The target was an acyl carrier protein from Streptomyces, possibly a single domain of a longer chain. The site centred on its alanine-rich C-terminal helix and the short tail beyond it.

Target sequence: MATTASHLIEILSHKFDLGDHITPTTPFTDLDLDSLVLVELAVILSRTYGVPVDESELAEAGTVDEVVALLATKRTAAA

The binder was an antibody Fv with a heavy chain (HC) and a light chain (LC), which began as: VH: EVQLVESGGGLVQPGGSLRLSCAASGFTVKDYAFSWVRQAPGKGLEWVSVIFTGGNTNYADSVKGRFTISRHNSKNTLYLQMNSLRAEDTAVYYCARLHAPKEVWGQGTTVTVSS VL: DIVMTQSPSFLSASVGDRVTITCRASQGIDIYLAWYQQKPGKAPKLLIYAAAFLGSGVPSRFSGSGSGTEFTLTISSLQPEDFATYYCQQLYDRSAFTFGQGTKLEIK

Predicted structure:
């Protein structure tokens, strides 16, 4: 069964072509993410998980694990 | 600095009504979801109700139709209107902001339903 | 509603012990589980959210694990201030955020 973390890694690795070495704890700063990638990722995650996510929140989270934690908190509170 | 304070508890007869308040300070209630959670004397925690950021609500089956959670942004306060009270509603009532990792809980207010 | 069952209901342990408390859900809840500590006369305090993430200010001796239906809370080295009752809560079913029945931890 794919986890939320594995789904995010799949998006980063394949859709955005950021390499096959990404782990849940890999800092986003090691991936050279530009702001356009983060904006597009925010759109994808907002649609997929039904919660509002923006670029700055993803940058602040800084790893796949912290994005998973962010998404869980938002899901609990969402309208 | 961030705080929730419950009030409005007291002694009430079966069939009576009470309105609990949960006053927030240090943050704006409109941006968060909140739960009411109760604890009968000597018992565990029981979830009662939630109001989400968009205003949708849900209730435990034991209170549905009798209790109403609401949000008043201008007063920065949450309410729990409790109607048709029963002895089994006797508990300490807590309000909580649903915002892990930094949840905020009030100190609780006591409701006693007795003849 | 999703039923959350904790075990054990009561636990007695010594300072320095490793303590494990289990929470089982009646159906899959993914990672949407929180752990709370409650001391007598006080409001609950969040320890763990999303099964494994520490709440703000929570000591690192607390950890959580699990997904789906089985979850654990572990205290790696029990301290005197850890005397409390512990609750799990599922946050998967947004129609009813149910709690486990609690585990009372007593320190010898």
């Amino acid at each position: 069964m794919a986890t939320t973390a594995s789904h995010l890694i799949e998006i980063l690795s394949h859709k955005f072509d950021l390499g096959d070495h990404i782990t849940p704890t890999t800092p986003f700063t090691d991936l050279d993410l530009d702001s356009l990638v983060l904006v597009e990722l925010a759109v994808i995650l907002s649609r997929t998980y039904g919660v509002p996510v923006d670029e700055s929140e993803l940058a602040e989270a800084g790893t796949v694990d912290e994005v998973v934690a962010l998404l869980a908190t938002k899901r609990t509170a969402a309208a | 600095e961030v705080q929730l304070v419950e009030s409005g508890g007291g002694l009430v007869q079966p069939g009576g009504s009470l309105r609990l308040s949960c006053a927030a300070s240090g943050f704006t209630v409109k941006d968060y979801a909140f739960s009411w959670v109760r604890q009968a004397p000597g018992k565990g925690l029981e979830w009662v109700s939630v109001i989400f950021t968009g205003g949708n609500t849900n209730y435990a089956d034991s209170v549905k139709g009798r209790f109403t959670i609401s949000r008043h942004n201008s007063k920065n306060t949450l309410y729990l209107q409790m109607n048709s009270l029963r002895a089994e509603d006797t508990a300490v009532y807590y309000c909580a902001r649903l915002h892990a990792p930094k949840e905020v809980w009030g100190q609780g207010t006591t409701v006693t339903v007795s003849s | 509603d999703i039923v959350m069952t904790q075990s054990p209901s009561f636990l007695s342990a010594s300072v320095g012990d490793r303590v494990t408390i289990t929470c089982r859900a009646s159906q899959g809840i993914d990672i949407y589980l929180a752990w709370y500590q409650q001391k007598p006369g006080k409001a609950p305090k969040l320890l763990i959210y999303a099964a494994a993430f520490l709440g703000s200010g929570v000591p690192s001796r607390f950890s959580g694990s699990g997904s789906g239906t089985e979850f654990t809370l572990t205290i790696s080295s029990l301290q005197p201030e850890d005397f409390a009752t512990y609750y799990c809560q599922q946050l998967y079913d947004r129609s009813a955020f149910t709690f486990g029945q609690g585990t009372k931890l007593e320190i010898k």

Binder residues are marked HC or LC and numbered sequentially along each chain; unmarked residues are the target's. All structures and effects on binding were computed estimates, not measurements.

In the starting model, the HC loops lay against the end of the helix and the tail, while the LC ran from Asp65 to Ala78 and surrounded Arg75. Each round applied a pair of swaps to the best design so far, the baseline, and they were carried forward only if the variant outperformed it.

Round 1 put tyrosine in place of HC Thr53, which hydrogen-bonded to the Ala77 backbone, and glutamate in place of HC Ala100, whose backbone bonded to Thr73. What this did to predicted binding, relative to the baseline, was reduce it sharply. No reliable complex emerged. Tyrosine may have crowded the tail, but the glutamate could equally have been responsible.

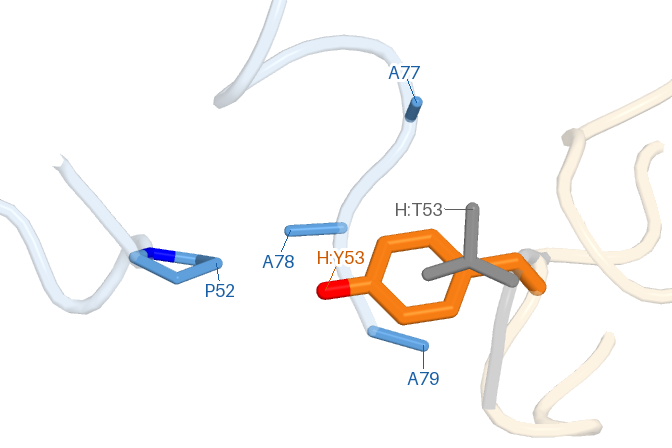
Tyrosine (orange, new) in place of HC Thr53 (gray, old), with target residues Pro52 and Ala77 to Ala79 in blue. Only one of the repeated predictions is pictured each time, with dashes for its possible hydrogen bonds; some don't hold up in repeat predictions, and the text doesn't count them.

Round 2 tried arginine in place of LC Tyr92, whose backbone bonded to Arg75, and asparagine in place of LC Arg94, which bonded to the backbones of Arg75, Thr76 and Ala78. The direction of predicted binding was steeply downward. The binder could not be placed with confidence. Asparagine was perhaps too short, and the new arginine may have repelled Arg75.

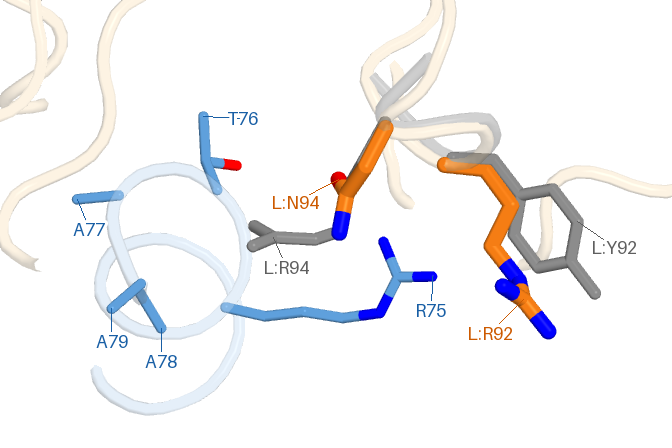
Arginine and asparagine in place of LC Tyr92 and LC Arg94, overlaid on the earlier pose beside Arg75 to Ala79.

Round 3 introduced leucine in place of HC Gly54, which grazed Ala79, and valine in place of HC Leu98, which rested against Thr76. The variant was predicted to associate less readily than the baseline. HC Leu54 gained packing and a backbone bond with Ala79, but HC Val98 scarcely reached Thr76, and LC Leu91 lost its bond to Arg75. Losses along the helix may have outweighed the gains.

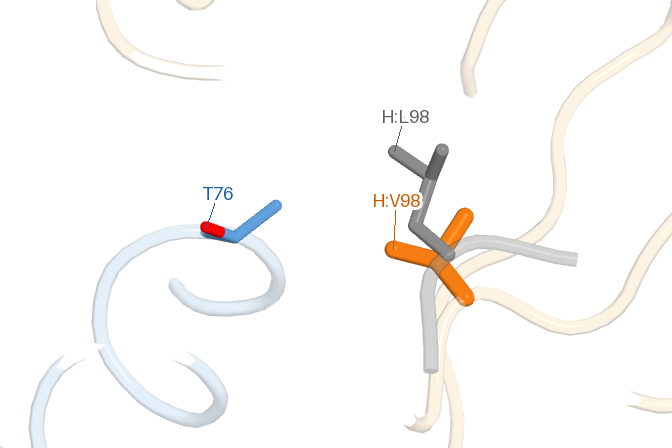
Valine in place of HC Leu98, beside Thr76.

Round 4 put tyrosine in place of HC Ala100, backbone-bonded to Thr73, and histidine in place of LC Phe53, which lay against Asp65 and Ala69. What the pair did to predicted binding was improve it, and both swaps entered the baseline. HC Tyr100 kept the bond and covered Ala69, Ala72 and Thr73, while LC His53 met Ala5 and Val68. HC His99 and HC Pro101 also gained helix contacts, although some hydrogen bonds elsewhere were lost. Small alanines plausibly left room for a ring to lie close, but neither swap was tested alone.

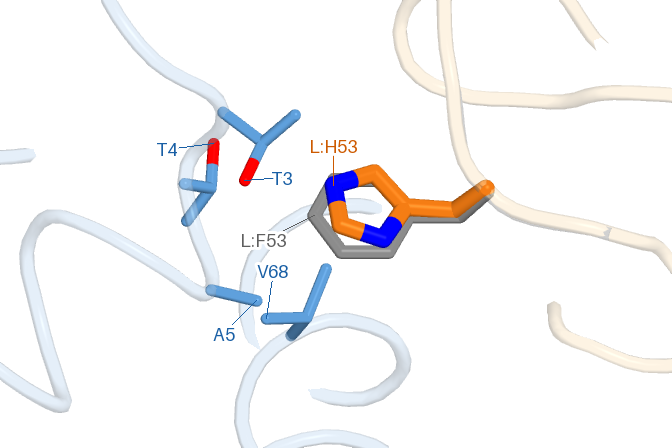
Histidine in place of LC Phe53 near Thr4, Ala5 and Val68, with the old binder overlaid on the new pose.

Round 5 tested valine in place of HC Phe52, which contacted Ala77 and Ala79, and glutamate in place of LC Tyr92, backbone-bonded to Arg75. Predicted binding moved downward. Glutamate added a salt bridge to Arg75 and valine kept the same partners, but HC Thr53, HC Asn56 and LC Arg94 each lost contacts around the tail. The charge pair apparently could not make up for removing the aromatic rings.

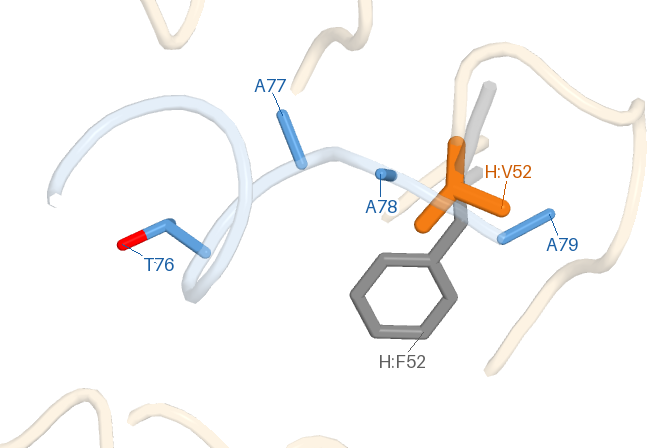
Valine in place of HC Phe52, beside Thr76 to Ala79.

Round 6 used histidine in place of LC Tyr49, a framework residue lying on Ala69 and Ala72, and valine in place of LC Leu91, which touched Thr76. The variant was expected to associate far less readily than the baseline. The binder shifted: valine still met Thr76, but histidine only brushed the helix, and HC Tyr100 lost its bond to Thr73. The larger tyrosine ring may have helped seat the helix.

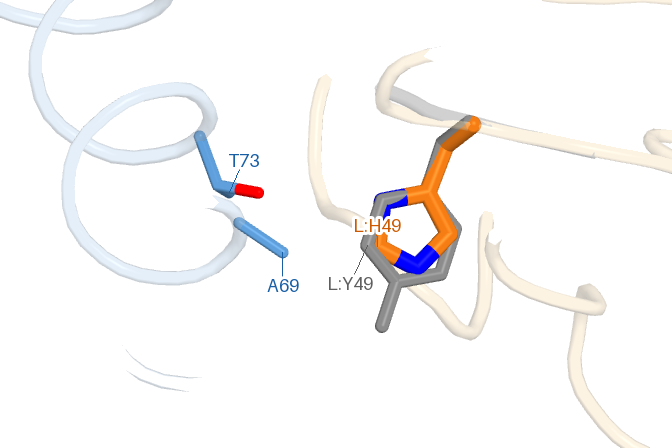
Histidine in place of LC Tyr49 near Ala69 and Thr73, with the old binder overlaid on the new pose.

Round 7 put phenylalanine in place of HC Tyr100, which covered Ala69, Ala72 and Thr73, and leucine in place of HC Pro101, which contacted Ala69. The effect on predicted binding was a large reduction. No dependable pose remained. Since phenylalanine preserved the ring, loss of proline's rigidity was a plausible cause, though the hydroxyl may also have mattered.

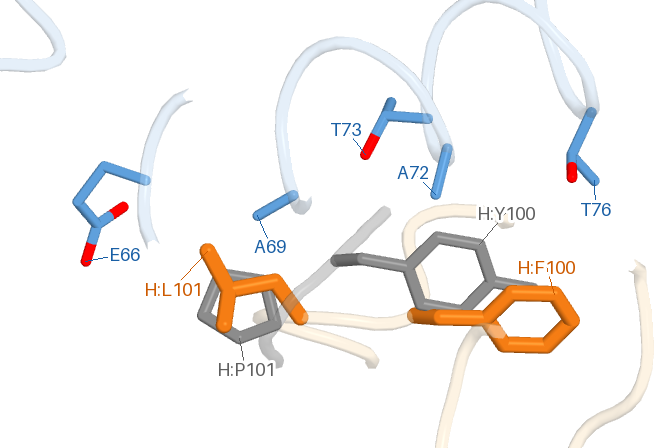
Phenylalanine and leucine in place of HC Tyr100 and HC Pro101, overlaid on the earlier pose near Ala69, Ala72 and Thr73.

Round 8 tried histidine in place of LC Tyr32, which leaned on Arg75, and phenylalanine in place of LC Tyr92, backbone-bonded to the same arginine. Modelled binding went sharply downward. The binder's position became uncertain. Tyrosine rings generally pair well with arginine, and histidine may have been a poor substitute, although its effect was not isolated.

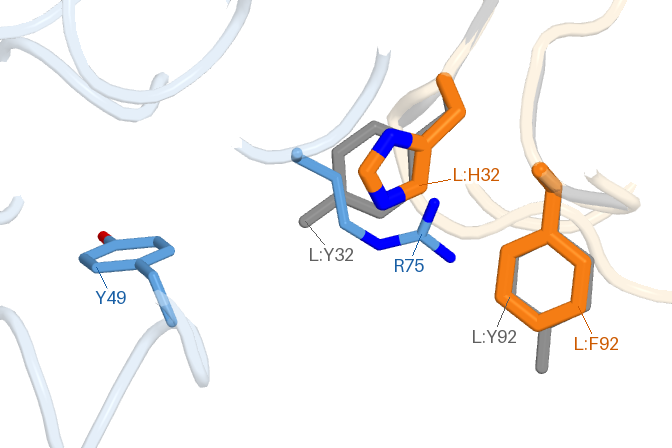
Histidine and phenylalanine in place of LC Tyr32 and LC Tyr92, overlaid on the earlier pose near the target's Tyr49 and Arg75.

Round 9 placed alanine in place of HC Tyr100, which spanned Ala69, Ala72 and Thr73, and valine in place of LC Arg94, which bonded to the Thr76 and Ala78 backbones. The variant was predicted to associate much less readily than the baseline. In a shifted pose, alanine hardly touched Thr73 and valine merely rested on Ala79. Lost helix coverage and lost hydrogen bonds could both have contributed.

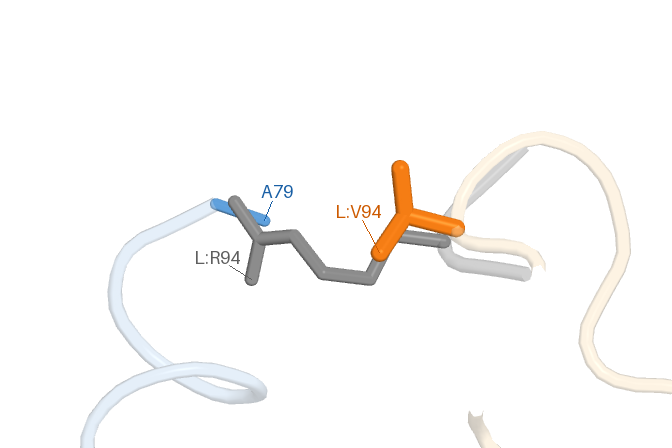
Valine in place of LC Arg94 near Ala79, with the old binder overlaid on the new pose.

Round 10 combined leucine in place of HC Pro101, which touched Ala69, with glutamate in place of LC Tyr92, backbone-bonded to Arg75. What this did to predicted binding was cut it severely. No credible complex formed. The glutamate had allowed a defined pose in round 5, whereas both variants with this leucine lacked one, pointing tentatively to the proline.

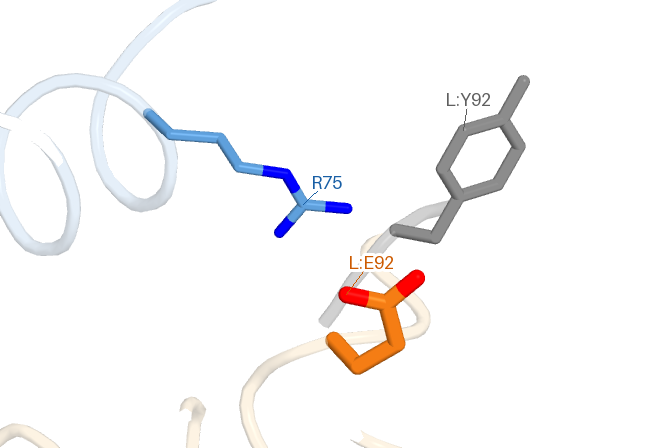
Glutamate in place of LC Tyr92, beside Arg75.

Round 11 introduced serine in place of HC Thr53, which bonded to Ala77 and Ala79 and packed against the former, and arginine in place of HC Gly54, which skimmed Ala79. The direction of predicted binding was strongly downward. The pose was too uncertain to explain why, though a bulky replacement for glycine could have distorted the loop holding the tail.

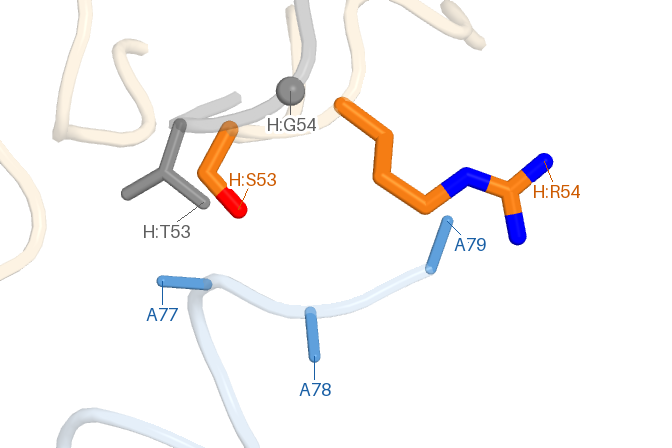
Serine and arginine in place of HC Thr53 and HC Gly54, beside Ala77 to Ala79.

Round 12 put proline in place of HC Asn56, which bonded to the Ala79 backbone, and lysine in place of LC Arg94, which bonded to the Thr76 and Ala78 backbones near the like-charged Arg75. The variant was predicted to associate more readily than the baseline, and replaced it. Proline packed against Ala79. Lysine bonded to the backbones of Arg75 and Ala78 and lay against Arg75 and Ala79, while HC Leu98 and HC Tyr100 gained contact with Thr76. Closer packing, from either swap, seemed the likely benefit, since the like charges remained neighbours.

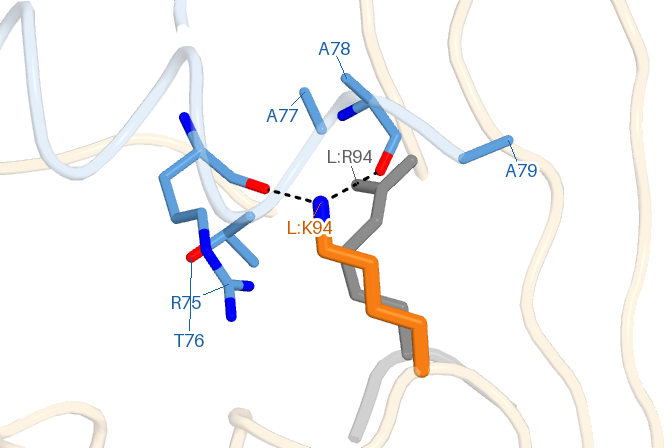
Lysine in place of LC Arg94, beside Arg75 to Ala79.

Round 13 tested alanine in place of HC His99, which rested on Thr73, and tryptophan in place of LC Ala50, which only just reached Ala72. What these swaps did to predicted binding was improve it, and both were kept. HC Ala99 made little contact, but LC Trp50 lay across the target's Thr4, Tyr49, Leu71, Ala72 and Arg75. The broad indole probably covered a largely nonpolar patch beyond alanine's reach, though its contribution was not separated from that of the HC swap.

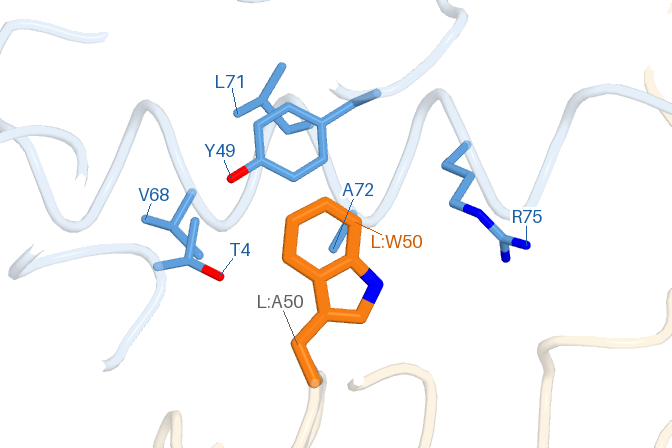
Tryptophan in place of LC Ala50, among the target's Thr4, Tyr49, Leu71, Ala72 and Arg75.

Round 14 tried proline in place of HC Tyr100, then covering Ala72, Thr73 and Thr76, and valine in place of LC Lys94, bonded to the Arg75 and Ala78 backbones. Predicted binding turned steeply downward. No trustworthy pose was found. Proline lacks a backbone NH and valine's side chain cannot donate hydrogen bonds, so anchors on both helix and tail may have gone.

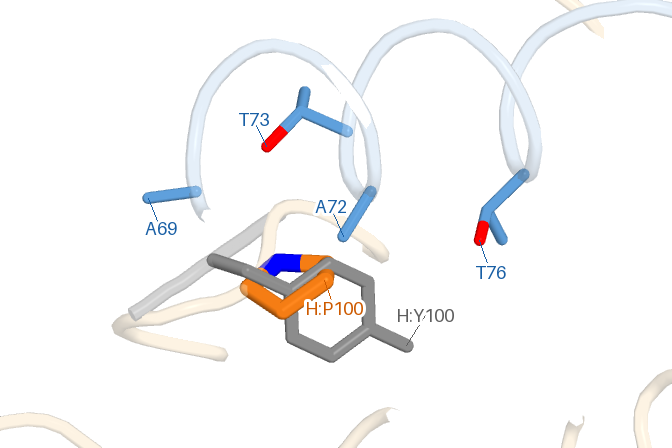
Proline in place of HC Tyr100, overlaid on the earlier pose near Ala69, Ala72, Thr73 and Thr76.

Round 15 used asparagine in place of HC Thr53, bonded to Ala77, and glycine in place of HC Pro101, by then only brushing Ala69. The variant was expected to associate far less readily than the baseline. Its placement was unresolved. With so little direct contact, any contribution from the proline presumably came through loop shape.

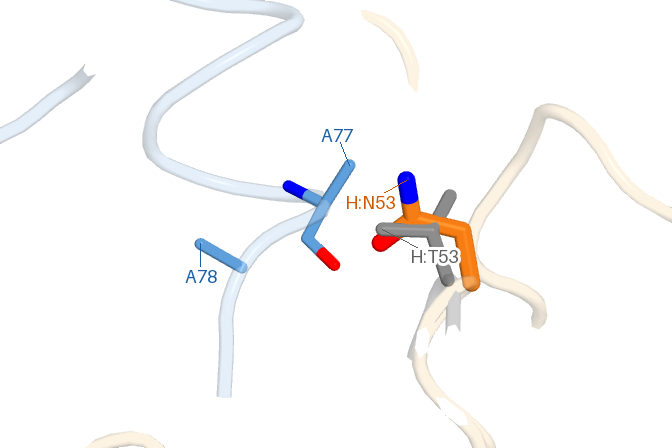
Asparagine in place of HC Thr53, overlaid on the earlier pose beside Ala77 and Ala78.

Round 16 put asparagine in place of LC Tyr49, which lay on Ala69 and Ala72, and valine in place of LC Tyr92, backbone-bonded to Arg75. The effect on modelled binding was to reduce it greatly. No convincing arrangement emerged. As in round 6, a smaller polar residue may have covered the helix alanines poorly.

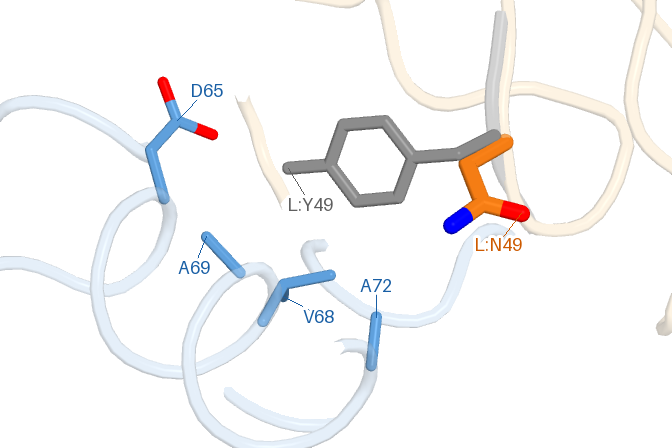
Asparagine in place of LC Tyr49, overlaid on the earlier pose near Asp65, Val68, Ala69 and Ala72.

Round 17 introduced histidine in place of LC Tyr32, which flanked Arg75, and phenylalanine in place of LC Lys94, bonded to the Arg75 and Ala78 backbones. The direction of predicted binding was sharply downward. The contacts could not be read reliably, but phenylalanine presumably could not replace lysine as a hydrogen-bond donor.

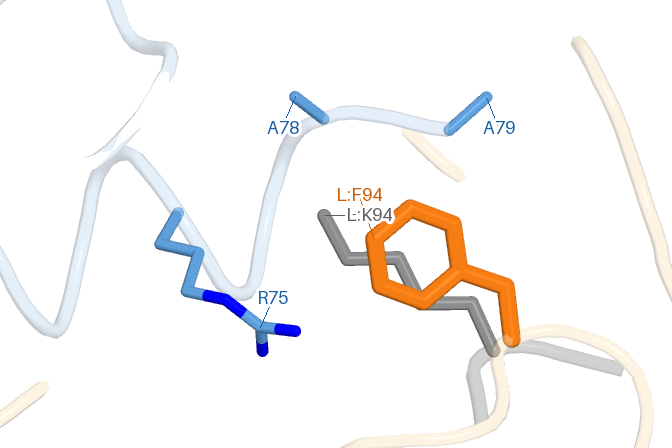
Phenylalanine in place of LC Lys94, overlaid on the earlier pose beside Arg75, Ala78 and Ala79.

The best design was that of round 13, predicted to bind far better than the start and modelled with a confident interface. It carried HC Pro56, HC Ala99, HC Tyr100, LC Trp50, LC His53 and LC Lys94.

Final sequence: VH: EVQLVESGGGLVQPGGSLRLSCAASGFTVKDYAFSWVRQAPGKGLEWVSVIFTGGPTNYADSVKGRFTISRHNSKNTLYLQMNSLRAEDTAVYYCARLAYPKEVWGQGTTVTVSS VL: DIVMTQSPSFLSASVGDRVTITCRASQGIDIYLAWYQQKPGKAPKLLIYWAAHLGSGVPSRFSGSGSGTEFTLTISSLQPEDFATYYCQQLYDKSAFTFGQGTKLEIK

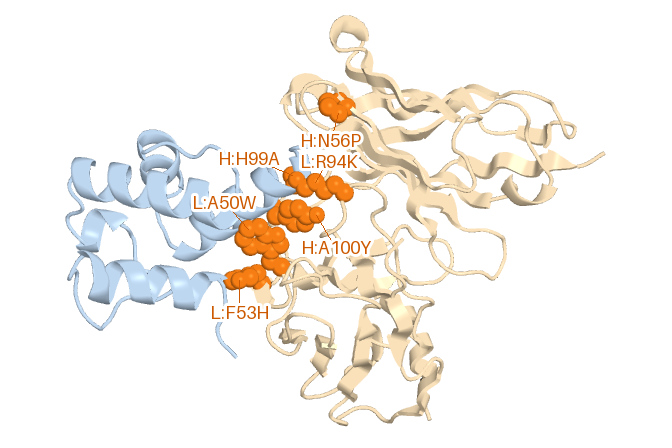
The final complex, with the target pale blue, the binder pale orange and side chains that differ from the start as orange spheres.

For this target, the predictions favoured broad rings over the alanine-rich helix: tyrosines at HC 100 and LC 49, and tryptophan at LC 50, with LC His53 reaching toward Thr4 and Ala5. Arg75 was held by LC Tyr32 and the backbones of LC Leu91 and LC Tyr92, while HC Leu98 supported Thr76. The exposed backbone at the helix end suited a long, positively charged donor at LC 94 and threonine at HC 53, with HC Phe52 and HC Pro56 packing against the tail.

The predictions disfavoured variants that shrank the rings at HC 52, HC 100, LC 32 or LC 49, replaced LC Tyr92 even to gain a salt bridge, put a short or nonpolar residue at LC 94, or removed the probable loop-shaping residues HC Gly54 and HC Pro101. Because swaps always came in pairs, each single-position preference remained an inference.